The target is a periplasmic binding protein domain-containing protein from an Acidobacteriota bacterium.

Target sequence: MICRMKRLRVVVSLITQDNDFQVEQAAAAEDAARKLGVDVEILYADSDSIQQSQQVLSFVKAKPESRPDGIILEPVGGPALPQVARAAVAENIAWVVLNRDIGYVKELRNKFSAPFFL

Starting antibody Fv, with heavy (HC) and light (LC) chains each numbered sequentially: VH: EVQLQQSGPELVKPGASVKISCKASGYTDTFQHFNWVKQSPEKSLEWIGEMKELILKATYNQNFKAKATLTVDQSSSTAYMQLKSLTSEDSAVYYCARLFRPGIFSNPPEDDVWGTGTTVTVSS VL: DIQMTQSPASLSASVGATVTITCRTSENLKIRVAWYQQRQGKSPQLLVYAVDNLADGVPSRFSGSGSGTQYSLKINSLQSEDVARYYCQHHSYRHITFGGGTQLEIK

Modelled complex:
């Protein structure tokens, strides 16, 4: 029996679609996903951290067949949704934070050797 | 089998609004992207926007942001498109569709499915 | 924005002929190109995806090709049931664009 190979699925949660930097981030994410053979879903929080949390949590709580393998987050506010991150890790969803807090990401990656933070 | 059931034809006066429905059935997953496409009488196709049902988030073609509003009722898996301030330029066939897009969570190509279309006629 | 110029706008050929429809773009579309067929009075249907992959149930006389800024749909051994309007399509992270379409008729 020939089974269809499952592609990894990654959610990319961005701040907004209304500036050139975010537009280029979305394009870069799509291009990287294509090159790596990964499916991507790009979300825009409209600069609203509550909306960002709700959107990402909807994917974390989705049925297994709709759940992503990883989430890449550019947080709207300071903390990178720590309660949502814990929920994601509990479901074996990789959690990666982009930009802003590169220092703490390096420290945690060194300590835990995880793709958890970027 | 995936199916998209669209509401029937609409005859409306200029300046009015119309709301078109699109009910999805036959899916085994809960992740629907309802796309809307306009086909003019000249047969050109224009993408209007996409509703991501899971997160209740619409993305619009810039040309339609002032014209269209996309919503969805998750409990019935029914998407809606409202067109406002109608003019004769809005007379067209409107499709809802689940579009297969490689590299997006839209899954196998057999799930590229279009509704039968809803004809909107704006009379003077 | 990405411009898609589809040619020819209309095409007439005999049964058994080989025809080619082209789509030229302003940017490299990589593998994000599809082709749709729309028969009279019907909804569009996916014909080819990711440049050169046939959708399920599509006859092997159809083929897609291309790279960079030029993409083509080829129909070998044209059949009467191939009378339809054909569209190329590009999709990106936030936008979908269709070519202007090609009306195919049998002589």
């Amino acid at each position: 029996m020939i089974c269809r190979m499952k592609r990894l699925r990654v959610v990319v949660s961005l701040i907004t679609q209304d500036n050139d930097f975010q537009v280029e981030q979305a394009a870069a994410a799509e291009d990287a996903a294509r090159k790596l053979g990964v499916d991507v879903e790009i979300l825009y929080a409209d600069s609203d951290s509550i909306q960002q949390s709700q959107q990402v949590l909807s994917f974390v709580k989705a049925k297994p067949e709709s759940r992503p393998d990883g989430i890449i987050l550019e947080p709207v506010g300071g903390p990178a949704l720590p309660q949502v991150a814990r929920a994601a890790v509990a479901e074996n969803i990789a959690w990666v934070v982009l930009n802003r807090d590169i220092g703490y990401v390096k420290e945690l990656r060194n300590k835990f050797s995880a793709p958890f933070f970027l | 089998e995936v199916q998209l059931q669209q509401s029937g034809p609409e005859l409306v006066k200029p300046g009015a609004s119309v709301k078109i429905s699109c009910k999805a059935s036959g899916y085994t997953d809960t992740f629907q992207h309802f796309n809307w496409v306009k086909q003019s009488p000249e047969k050109s196709l224009e993408w209007i926007g996409e509703m991501k049902e899971l997160i209740l988030k619409a993305t619009y073609n810039q040309n339609f942001k002032a014209k269209a509003t996309l919503t969805v009722d998750q409990s019935s898996s029914t998407a809606y498109m409202q067109l406002k301030s109608l003019t004769s330029e809005d007379s067209a066939v409107y499709y809802c569709a689940r579009l297969f897009r490689p590299g997006i969570f839209s899954n196998p190509p057999e799930d590229d499915v279009w509704g039968t279309g809803t004809t909107v006629t704006v009379s003077s | 924005d990405i411009q898609m110029t589809q040619s020819p706008a209309s095409l007439s050929a005999s049964v058994g002929a080989t025809v080619t429809i082209t789509c030229r773009t302003s940017e490299n579309l990589k593998i994000r190109v599809a082709w749709y067929q729309q028969r009279q009075g019907k909804s569009p249907q996916l014909l080819v995806y990711a440049v050169d992959n046939l959708a399920d149930g599509v006859p092997s006389r159809f083929s897609g090709s291309g790279s960079g800024t030029q993409y083509s749909l080829k129909i070998n051994s044209l059949q009467s049931e191939d009378v339809a309007r054909y569209y190329c399509q590009h999709h990106s992270y936030r936008h979908i664009t269709f070519g202007g379409g090609t009306q195919l008729e049998i002589k």

All structures and binding outcomes described here are computed predictions, not measurements.

The first variant is HC H33R/G103Y. HC His33 hydrogen-bonds to target Glu41, and HC Gly103 pairs backbone to backbone with target Val40. The change is predicted to stabilize the complex and becomes the template. The arginine forms a salt bridge with Glu41, while the tyrosine keeps the backbone pairing and packs against target Arg7, Ala33 and Arg34. Either the charge pair or the added surface could explain the gain.

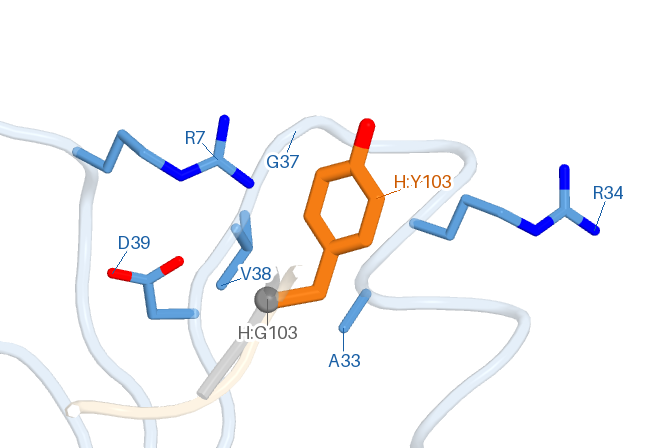
HC G103Y near target Arg7, Ala33 and Arg34, with the old side chain gray, the new one orange and target residues blue. In every panel, a dashed line is a polar contact in that particular model; the text goes by what most predictions agree on, which may be fewer bonds.

HC Y103F/F105Q alters that tyrosine along with HC Phe105, which lies across target strand residues Arg9 to Val11 and Asp39 to Glu41 and reaches Phe59 and Pro68. The calculation strongly disfavors it. The glutamine finds no lasting contact, and HC Phe103 shifts toward target Glu30 and loses the backbone pairing. Removing a ring from this partly hydrophobic patch probably unseats the loop, though the substitutions are not separated.

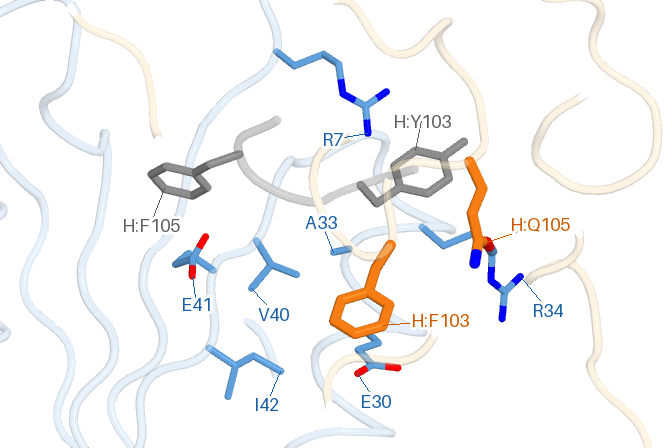
HC Y103F/F105Q, with target Glu30, Val40 and Glu41.

In HC T30D/K57Q, the original threonine only grazes target Ser66, while the lysine bonds to the backbone of target Tyr44 and pairs with Asp46. This variant is expected to be a stronger binder and is carried forward. HC Asp30 hydrogen-bonds to target Ser66 and the Lys63 backbone. HC Gln57 gives up the salt bridge but keeps the backbone bond and packs on Tyr44. Close polar contacts may be worth more here than the lost charge pair.

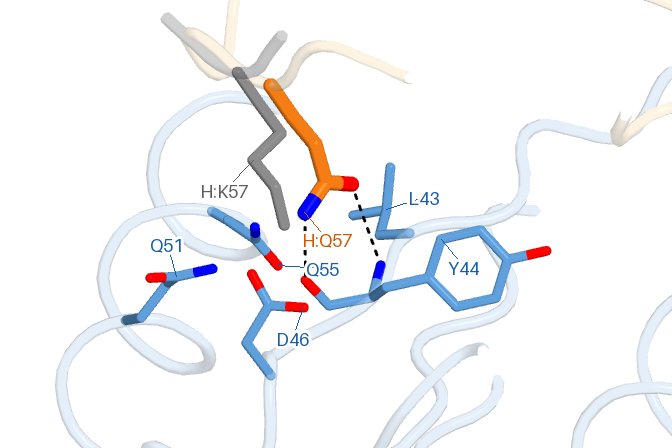
HC K57Q beside target Tyr44 and Asp46.

HC D30S/LC Y93S replaces the new aspartate and an LC tyrosine that spans the target helix from Val23 to Glu30 and touches Ile42 and Tyr44. The pair is predicted to be neutral, so the template stands. HC Ser30 loses the hydrogen bonds, while LC Ser93 covers less surface but bonds to target Glu30, which may compensate.

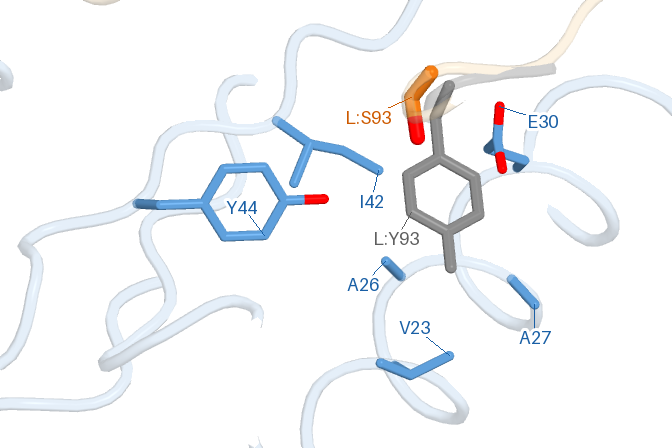
LC Y93S, with target Ala26, Glu30 and Ile42.

Next comes HC D29Q/I55S. HC Asp29 skims target Ser66, and HC Ile55 rests on target Leu43, Gln55 and Phe59. By the model, this variant is much less likely to bind. The glutamine reaches target Glu65, but the serine scarcely meets the isoleucine's former partners. Lost hydrophobic packing is the likelier cause.

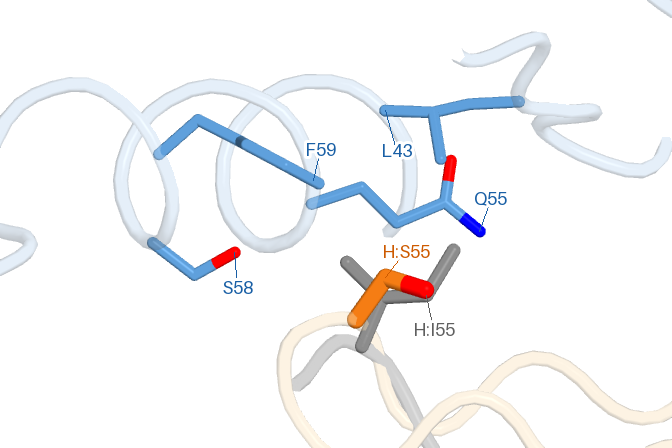
HC I55S facing target Leu43, Gln55 and Phe59.

HC I104S/S106N/LC I31D changes three positions. HC Ile104 lightly touches target Asp39 to Glu41, HC Ser106 bonds through its backbone to target Arg9, and LC Ile31 packs on target Arg34. The combination is predicted to be beneficial and becomes the template. All three new residues make only glancing contact, although HC Phe31 now packs on target Glu41 and Phe59. The contacts offer no clear explanation, but replacing poorly buried isoleucines with polar residues may help.

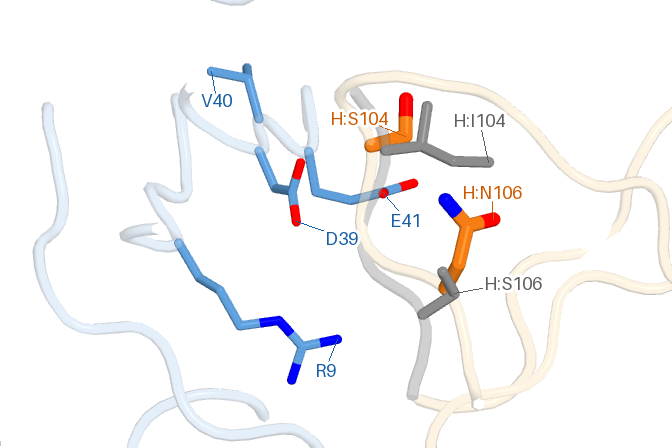
HC I104S/S106N near target Arg9 and Asp39 to Glu41.

HC F31N/K52R/P108L follows. Besides that packing, HC Phe31 makes a backbone bond to target Ser66. HC Lys52 pairs with target Glu41 and bonds to the Ile42 backbone, and HC Pro108 has no steady partner. The calculation finds little difference, and the template stays. The asparagine still touches Phe59, the arginine preserves both polar interactions, and the leucine reaches target Arg4, so small losses and gains may cancel.

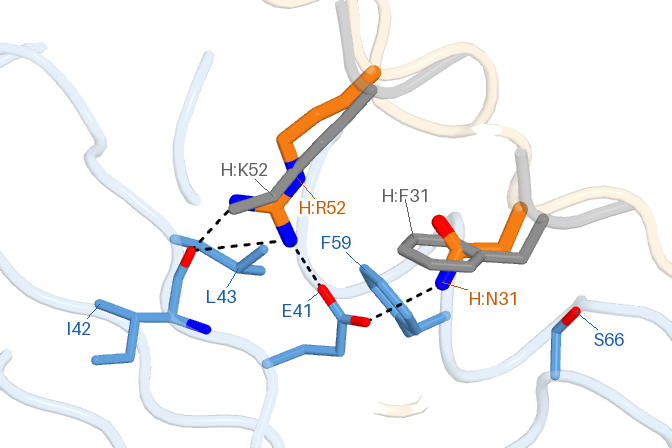
HC F31N/K52R, with target Glu41, Ile42 and Phe59.

In HC L54W/N106K, the leucine sits against target Ser58 and Phe59, and the asparagine brushes target Arg9. The variant is predicted to destabilize the complex and is dropped. The tryptophan packs on target Glu41 and Phe59, while HC Ile55 loses its contact with Phe59. The lysine bonds to target Ser66 but lies close to Arg9. Crowding, charge repulsion or both could be responsible.

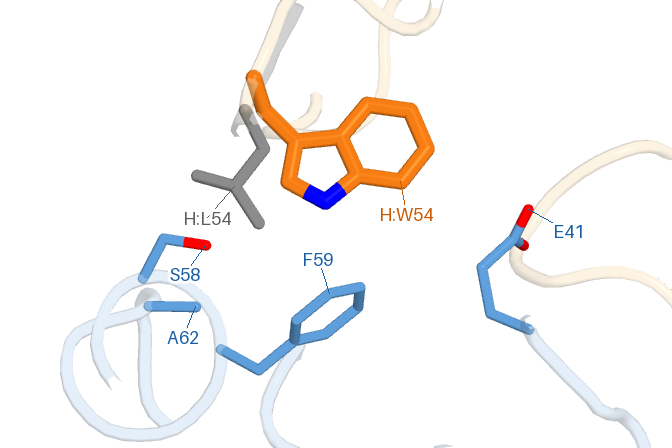
HC L54W beside target Glu41, Ser58 and Phe59.

HC F31N/P102L/LC R32Y again removes the ring from target Glu41 and Phe59. It also replaces a proline with no stable contact and an LC arginine that forms a salt bridge with target Glu30. The predicted effect is neutral, leaving the template in place. HC Asn31 retains Phe59, and HC Leu102 finds no partner. LC Tyr32 packs on target Glu30 and Arg34, while LC Lys30 gains a salt bridge to target Asp31, perhaps offsetting the one lost.

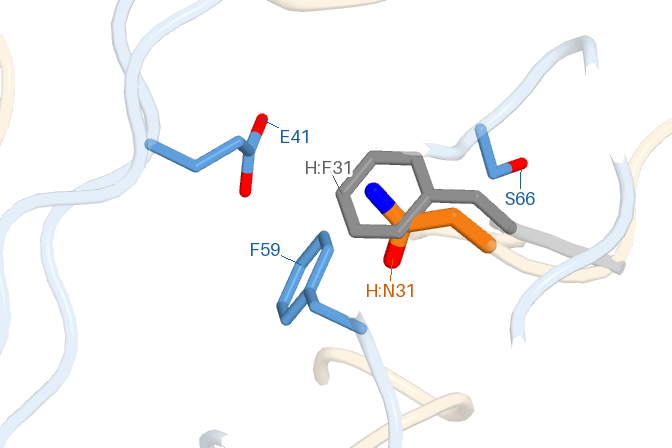
HC F31N near target Glu41, Phe59 and Ser66.

HC K52R/Q57E alters the lysine at target Glu41 and Ile42 and the glutamine lying on target Tyr44. It is expected to be a far weaker binder. The arginine keeps the salt bridge and backbone bond, whereas the glutamate keeps its hydrogen bond but no longer packs on Tyr44. Since HC K52R was tolerated in an earlier combination, suspicion falls on the new negative charge, which target Asp46 may repel.

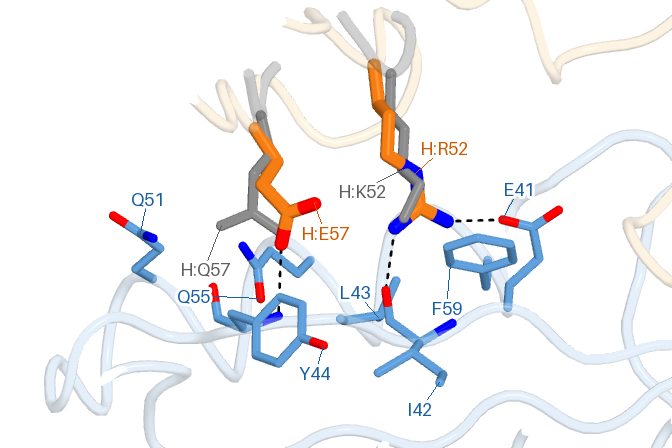
HC K52R/Q57E, with target Glu41, Ile42 and Tyr44.

HC D29S/LC V51I involves an aspartate at the fringe of target Lys63, Glu65 and Ser66, and a valine with no persistent contact. By the model, binding is about as likely as before, and neither substitution is kept. The serine bonds to Ser66 and the isoleucine remains unengaged, suggesting that both positions are peripheral.

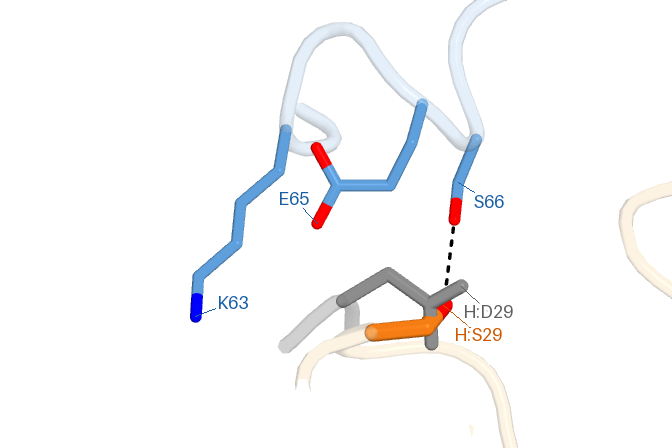
HC D29S near target Lys63, Glu65 and Ser66.

In HC D30E/R33S, the aspartate packs on target Ala62 and Lys63 and bonds to Lys63 and Ser66, while the arginine pairs with target Glu41. The change is predicted to be deleterious. Neither new residue holds a contact. Serine was tolerated at HC position 30, so the missing salt bridge is a plausible cause, although the longer glutamate may also fit poorly.

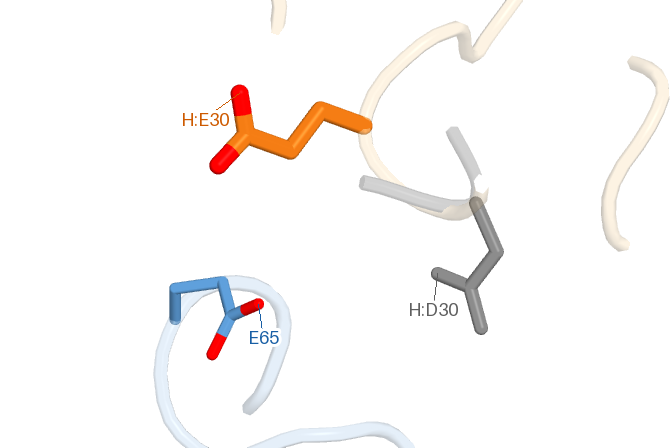
HC D30E near target Glu65, with the old binder laid onto the new pose.

HC F31N/LC Y93S removes the aromatic rings that rest on target Glu41 and Phe59 and along the Val23 to Glu30 helix. The calculation neither favors nor disfavors it, and the template is unchanged. HC Asn31 again holds Phe59, and LC Ser93 hydrogen-bonds to target Glu30 and Tyr44. Smaller polar residues seem able to stand in for both rings.

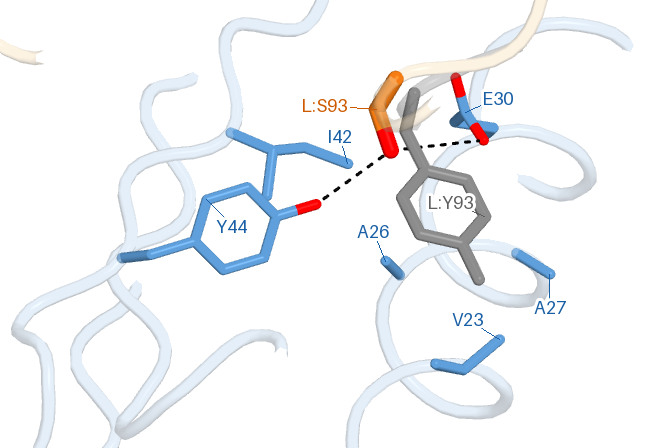
LC Y93S, with target Glu30, Ile42 and Tyr44.

HC Y103F/LC D31P/S92Y changes the tyrosine on target Arg7, Ala33 and Arg34, plus two LC residues that graze target Arg34 and Glu30, respectively. The calculation disfavors this variant. HC Phe103 keeps the Val40 backbone pairing but loses Ala33, and neither new LC residue engages the target. LC Tyr93 also loses its contacts with target Val23 and Ala26, so a disturbed LC fit may matter as much as the missing hydroxyl.

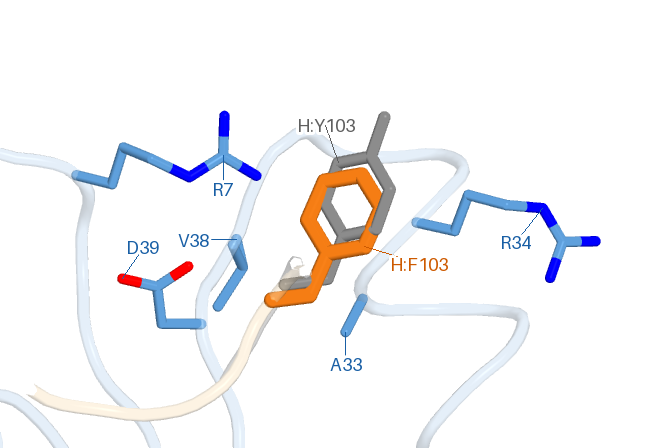
HC Y103F beside target Arg7, Ala33 and Arg34.

HC K52R/LC R32Y/S92D replaces the lysine paired with target Glu41, and the arginine and serine facing target Glu30. It is predicted to bind more weakly than the template. HC Arg52 keeps the polar contacts, LC Tyr32 packs on Glu30 and Arg34, and LC Asp92 sits at the edge of Glu30. The first two substitutions each appeared in neutral variants, which points tentatively to an acid placed near Glu30 just as its arginine partner is removed.

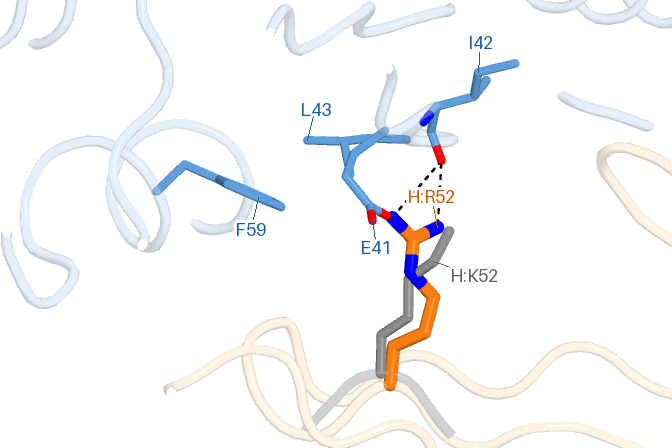
HC K52R, with target Glu41 and Ile42.

The best design combines HC T30D/H33R/K57Q/G103Y/I104S/S106N with LC I31D. It is expected to be a much stronger binder than the starting Fv, and its interface is predicted with confidence.

Final sequence: VH: EVQLQQSGPELVKPGASVKISCKASGYTDDFQRFNWVKQSPEKSLEWIGEMKELILQATYNQNFKAKATLTVDQSSSTAYMQLKSLTSEDSAVYYCARLFRPYSFNNPPEDDVWGTGTTVTVSS VL: DIQMTQSPASLSASVGATVTITCRTSENLKDRVAWYQQRQGKSPQLLVYAVDNLADGVPSRFSGSGSGTQYSLKINSLQSEDVARYYCQHHSYRHITFGGGTQLEIK

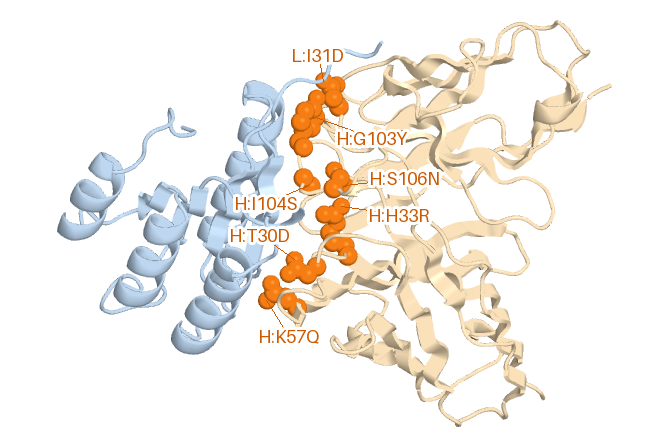
The final complex, with the target pale blue, the binder pale orange and the side chains that differ from the start as orange spheres.

The predictions favor a binder centered on the target's Asp39 to Tyr44 strand and neighboring Phe59. They favor an aromatic ring at HC 105 across the strands, tyrosine at HC 103 with its backbone paired to target Val40, and basic residues at HC 33 and 52 around target Glu41. Aliphatic side chains at HC 54 and 55 suit target Phe59, and a neutral amide at HC 57 suits target Tyr44. Toward the edges, a short polar residue fits HC 30, while HC 31 and LC 93 accept either their rings or smaller polar residues.

Because the substitutions came in groups, the cautions are inferences. The predictions argue against polar replacements at HC 55 and 105, losing the charge at HC 33, extra bulk at HC 54, a positive charge beside target Arg9, and acids near target Asp46 or Glu30.